A phenylalanine, its aromatic ring exposed on a strand, marked the site studied on the target, a phage-related protein from Enterobacterales.

The target sequence was: MTDNEVYVAIRRQLLKQLAEAGIAIPVVAGFQSTKQGRADNFVMFFPIEEAAHGWQGRNYNIVGRDANHREIQLVEKTLQMQGIGTYQALTANDITATARMIVNSLPFVEALRKQHIGVQRASNLRTPFFINDQGNYEMSPSFDVKITHSRMITPNTAVVNALYSGIYRI

The starting design, an 81-residue helical minibinder, was: HSSLEEALEGMSADELARLFPYLMAKFAANPDDPKLLERLEKVLKQLKKVYKKQGGKDEKLKERIEMFEQMLEEAEEELEQ

The two are predicted to dock like this:
């Protein structure tokens, strides 16, 4: 899966389950372009860390005299998730806490597992305060969640032909 | 003498690193507000200062700072168009 496919899958599922919980606001993967329309409230997420795990897997296929193979890498991403603005009587913290409950929930985890995306337990909610230019307290609630997926490339090499020639001939 | 600047000086690296994307989201929603861009620049500057004060060894924080720098550069380029 490409990174964009992973983010679309997460965005769609989070949007769906927020709406089912009564929070009908947009979900944004990454930050919005300044050329996009303004949204007063939303949930956003973006990657803050990526790690490659373990042994890189390979798959080989023979097509005529050419060989196709795939290099498969298990990838772990840490996503920061954050609620922006308010919705009805809900604060940004309420929205973010609900999103955290959703990503930890079985329906969310199972829906993404069917798309080959692993979802690990989300971090604790963090809510730093600051005083804005108007003298009011403002909160920036967020949490992190780790996800896993596979990345694949298809290099063109002759190594597969050599393996088949040497291993299994009678 | 801004109240924002005083608040930022009291914040940890983690708090600053969570504040930046929050402000970036608000800036994307209100790109005509020059104060939001200025705030983003101040938060990133303070985060870099805290990173250096901690010894400049936190590779995860360094990667986050680089990501935030790229996000801000892209946002500034969009405004110039």

All structures and binding effects were model predictions, which experiments might not reproduce.

In the first step, the binder containing leucine 19 to phenylalanine and glutamate 78 to aspartate was predicted to bind about as tightly as the start, which remained the working design. Leu19 had rested against that exposed ring, target Phe130, while Glu78 had hydrogen-bonded to target Ser33 and Thr34. The variant could not be placed reliably, so its contacts were unknown.

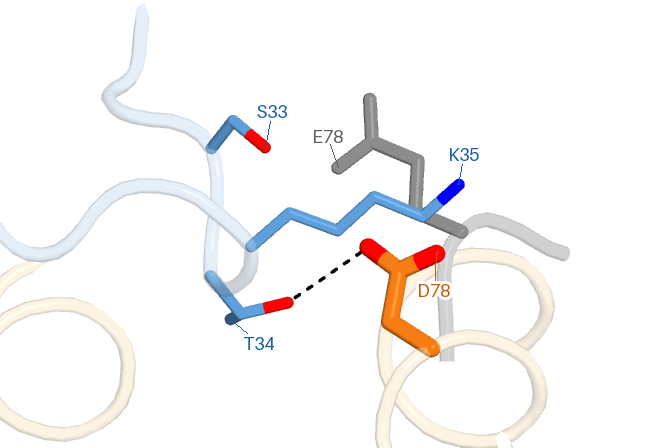
Glutamate 78 to aspartate beside target Ser33, Thr34 and Lys35, with the old side chain gray, the new one orange and target residues blue. Throughout, dashed lines are the polar contacts of just the one model drawn; the text counts only contacts that most of the models share.

Predicted binding by the variant with lysine 26 to tyrosine and glutamate 78 to isoleucine resembled that of the working design, and neither change was kept. A salt bridge to target Glu138 and hydrogen bonds to Ser33 and Thr34 gave way to packing against target Ile84 and Ser33, perhaps an even exchange.

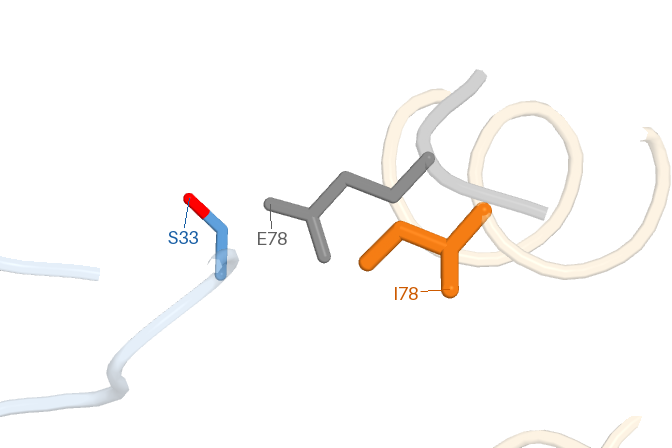
Glutamate 78 to isoleucine near target Ser33, with the old binder laid onto the new pose.

With methionine 11 to leucine, proline 31 to tyrosine and arginine 64 to valine, modelled binding deteriorated, and the changes were dropped. Pro31 had lain against target Thr34, and Arg64 had reached target Ile48 and Gln80. No dependable pose emerged, although valine's side chain could not have replaced the hydrogen bond to Gln80.

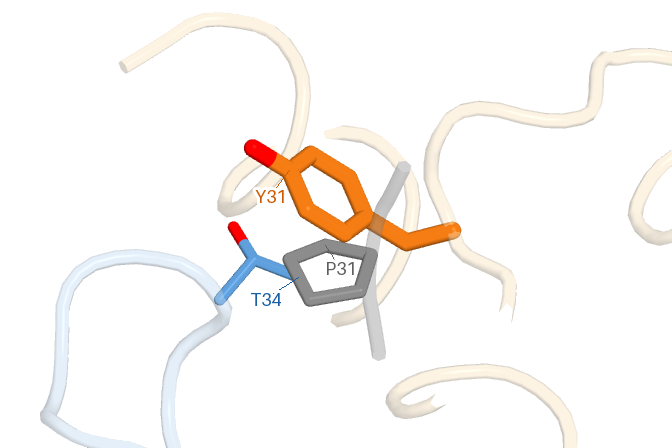
Proline 31 to tyrosine near target Thr34, laid onto the earlier design's pose.

After arginine 18 to leucine, lysine 35 to arginine and glutamate 74 to glutamine, the computed interaction was essentially undisturbed, and the working design stood. Arg18 had bonded to target Ser142 and Asp144 but sat beside the like-charged target Arg126. Relieving that repulsion may have offset the lost bonds, though the new pose was uncertain.

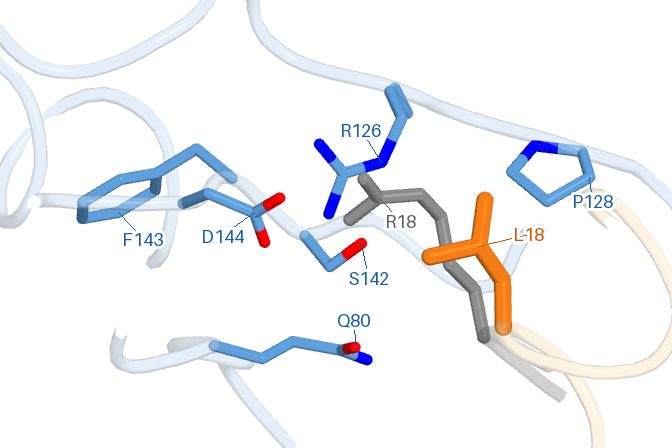
Arginine 18 to leucine among target Arg126, Ser142 and Asp144.

The model estimated that alanine 25 to leucine, proline 31 to valine and methionine 71 to leucine diminished binding, so they were discarded. Ala25 had fitted against target Phe42, Met44 and Ile84, and Met71 against target Phe31. Leucine may have crowded the first of these hydrophobic patches, but no reliable structure confirmed this.

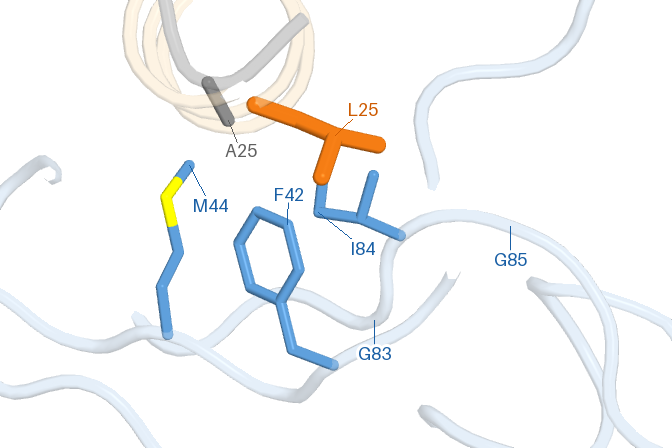
Alanine 25 to leucine against target Phe42, Met44 and Ile84, laid onto the earlier design's pose.

The sequence containing alanine 7 to methionine, arginine 18 to leucine and leucine 19 to histidine bound with much the same predicted tightness and was not retained. Met7 reached target Phe130 and Ile131, Leu18 lay on target Arg126 and Pro128, and His19 touched Phe130 while hydrogen-bonding to target Ser140. Losses elsewhere, including the salt bridge from binder Asp14 to Arg126, possibly cancelled these gains.

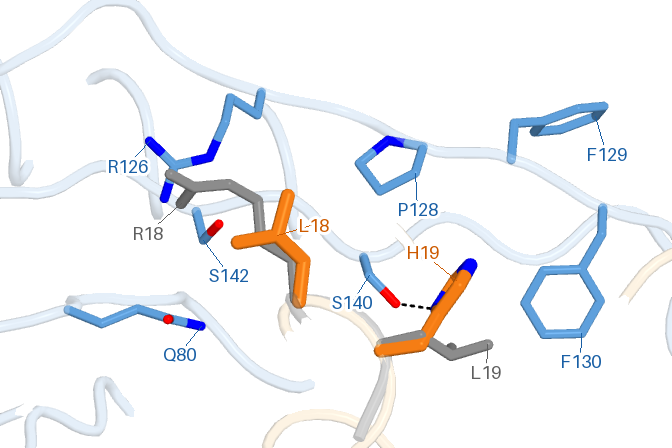
Arginine 18 to leucine and leucine 19 to histidine near target Arg126, Pro128, Phe130 and Ser140.

Computed binding with leucine 19 to arginine, alanine 29 to arginine and proline 31 to valine trailed that of the working design, which stayed. The pose was unresolved, but new positive charges beside target Phe130 and Arg38 were plausible liabilities, as was losing the binder's loop proline.

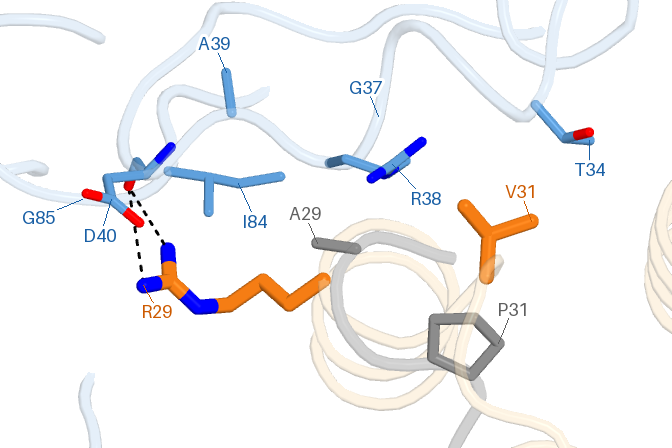
Alanine 29 to arginine and proline 31 to valine near target Thr34, Arg38 and Asp40.

With leucine 4 to isoleucine, aspartate 14 to glutamate and proline 31 to serine, predicted binding held steady, and nothing was carried forward. Position 14 traded its salt bridge with target Arg126 for proximity to the like-charged Asp144, and Ser31 only grazed target Thr34. New contacts with target Phe42 and Ile131 may have compensated.

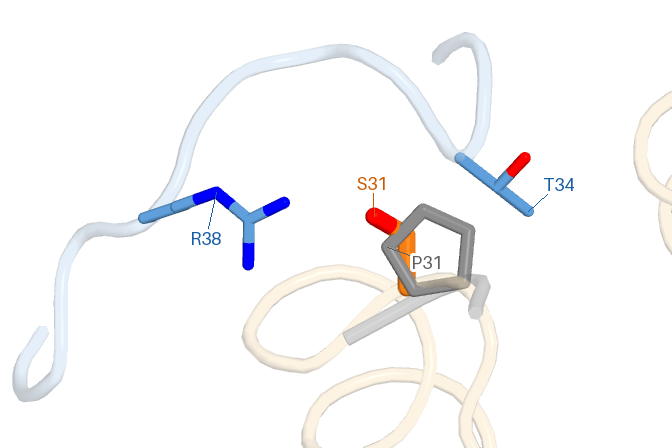
Proline 31 to serine beside target Thr34 and Arg38.

Owing to leucine 19 to histidine and alanine 29 to glutamine, the modelled interaction was reinforced, and both entered the working design. His19 preserved the packing on target Phe130 and added Ser140. Whereas Ala29 had scarcely reached the target's loop, Gln29 formed backbone-mediated hydrogen bonds with its Arg38, Ala39 and Asp40. A neutral amide suits exposed backbone and may explain the gain, although neither change was tested alone.

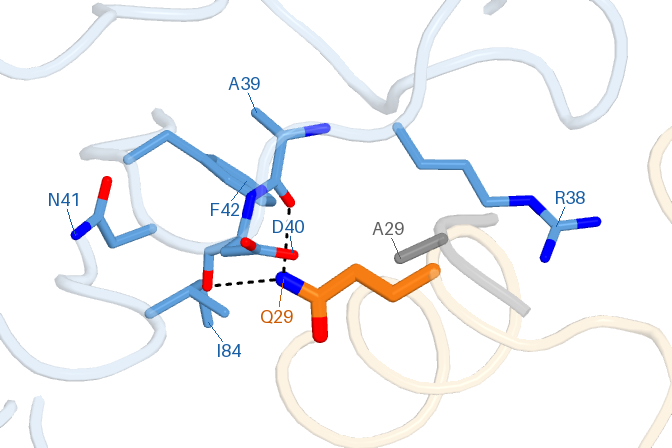
Alanine 29 to glutamine beside target Arg38, Ala39 and Asp40.

The model estimated that aspartate 14 to arginine and glutamate 74 to arginine weakened binding, and both were rejected. Glu74 had only brushed the target, whereas Asp14 had paired with target Arg126. Charge reversal may have turned that attraction into repulsion, though no trustworthy pose was obtained.

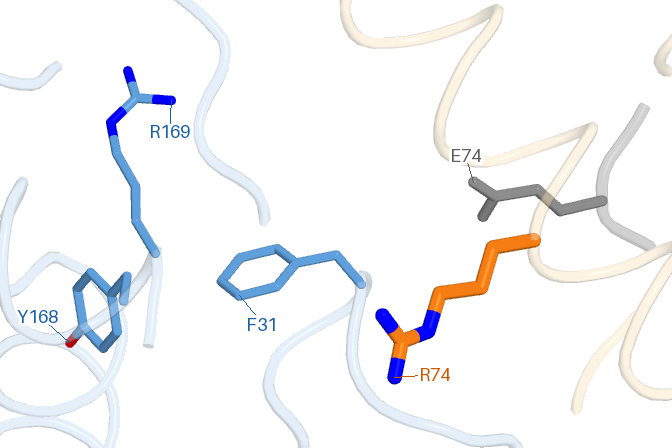
Glutamate 74 to arginine near target Phe31, Tyr168 and Arg169.

The sequence containing glutamate 15 to phenylalanine and alanine 28 to isoleucine was expected to bind more loosely and was set aside. Glu15 had contacted target Pro128, and Ala28 target Gln32. A branched side chain may have fitted poorly at position 28, but the variant's placement was too uncertain to tell.

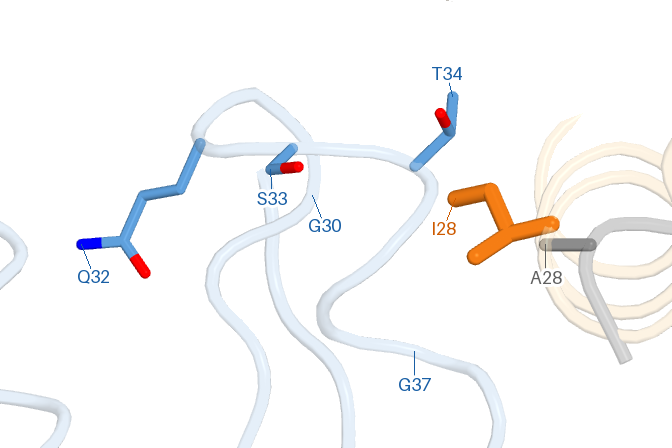
Alanine 28 to isoleucine near target Gln32, Ser33 and Thr34.

Predicted binding with tyrosine 22 to glutamate, arginine 39 to methionine and methionine 67 to alanine fell far behind the working design, which was retained. Tyr22 had packed against target Ile84, Met139 and Ser140, Arg39 had formed salt bridges with target Asp133 and Glu138, and Met67 had made only glancing contact. No credible pose remained, and losing either the ring or the charge could have been costly.

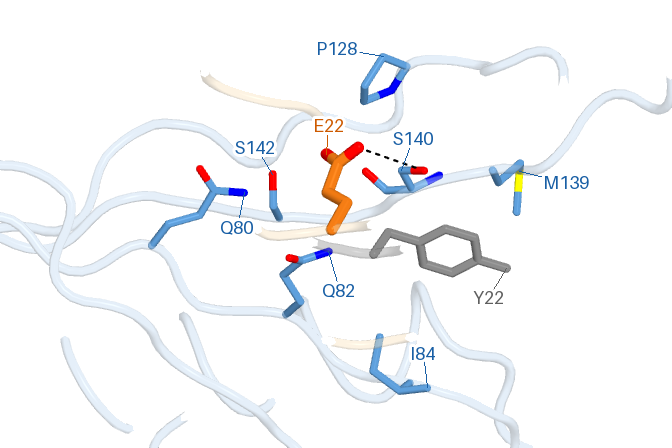
Tyrosine 22 to glutamate among target Ile84, Met139 and Ser140.

With arginine 18 to leucine, proline 21 to glycine and glutamate 63 to glutamine, computed binding improved greatly, and all three were adopted. The pose shifted. Position 18 gave up its polar bonds and packed against target Arg126, Pro128 and Phe130. Gly21 barely met target Phe46, on which proline had rested, and Gln63 gained a hydrogen bond to the backbone of target Glu50. Binder Tyr22 also regained target Phe130 and Glu138. Since Leu18 had appeared in two neutral variants, the benefit probably depended on its companions or the altered background.

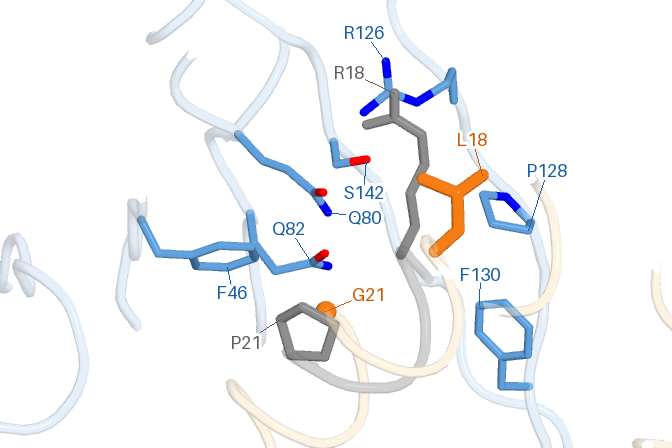
Arginine 18 to leucine and proline 21 to glycine near target Phe46, Gln82, Arg126, Pro128 and Phe130.

Through tyrosine 22 to lysine, phenylalanine 27 to glutamine and methionine 67 to serine, the predicted interaction was severely undermined, and the changes were abandoned. Phe27 had lacked a steady partner, but Tyr22 had engaged target Phe130, Glu138 and Ser140, and Met67 target Pro47, Ile48 and Glu49. The polar replacements, which yielded no convincing pose, presumably sacrificed this packing.

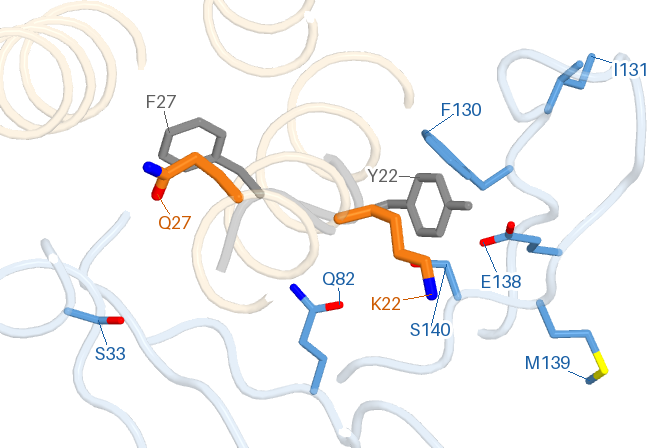
Tyrosine 22 to lysine and phenylalanine 27 to glutamine near target Ser33, Phe130 and Glu138.

The model estimated that tyrosine 22 to lysine with methionine 67 to asparagine sharply diminished binding, leaving the working design in place. The pose was again undefined, this time with binder Phe27 intact. Lysine might have paired with target Glu138, but any such attraction apparently could not repay the loss of the ring and the methionine.

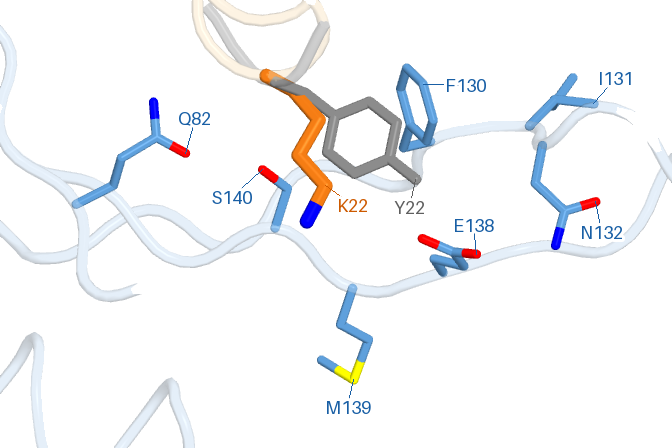
Tyrosine 22 to lysine beside target Phe130, Glu138 and Ser140.

The sequence containing glutamate 15 to phenylalanine, methionine 24 to arginine and aspartate 33 to serine was predicted to bind more tightly and became the working design. Phe15 packed against target Phe130, which glutamate had only skimmed. Arg24 kept the contact with target Met44 while hydrogen-bonding to the backbone of target Gly30 and Gln32, and Ser33 removed a negative charge near target Asp133. Each could have contributed, although Phe15 had earlier appeared in a poorer variant, suggesting that context mattered.

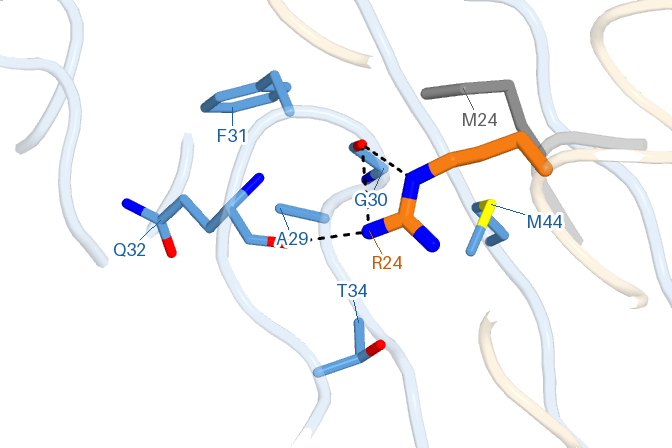
Methionine 24 to arginine beside target Gly30, Gln32 and Met44.

This design was the best overall, with predicted binding far better than the start: HSSLEEALEGMSADFLALHFGYLRAKFAQNPDSPKLLERLEKVLKQLKKVYKKQGGKDEKLKQRIEMFEQMLEEAEEELEQ

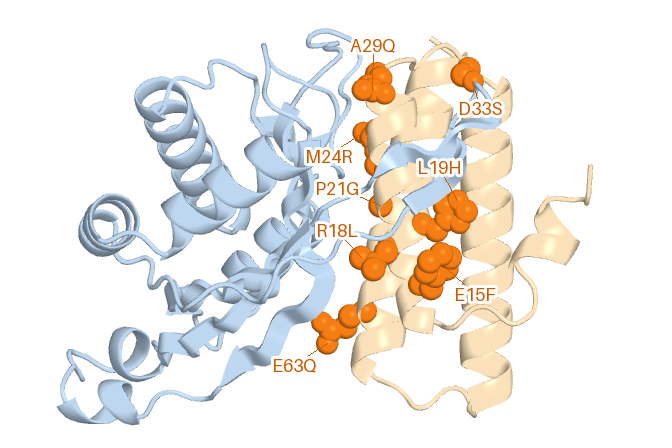
The final complex, with the target pale blue, the binder pale orange and side chains differing from the start as orange spheres.

Taken together, the predictions favored a binder whose second helix surrounded target Phe130 with hydrophobic or aromatic side chains at positions 15, 18, 19 and 22, with Tyr22 also hydrogen-bonding to target Glu138. They favored small residues at binder positions 21 and 25, and long hydrogen-bond donors at 24 and 29 to reach the target's loop backbone. Binder Lys26 and Arg39 complemented acidic target residues, while Met67, Phe68 and Met71 covered the patch around target Phe31 and Phe46, and a neutral Gln63 reached the backbone nearby. The predictions most strongly disfavored replacing Tyr22 and Met67, which were always changed together. More tentatively, they argued against bulk at binder positions 25 and 28, arginine at 14, 19 or 29, and valine or tyrosine in place of Pro31.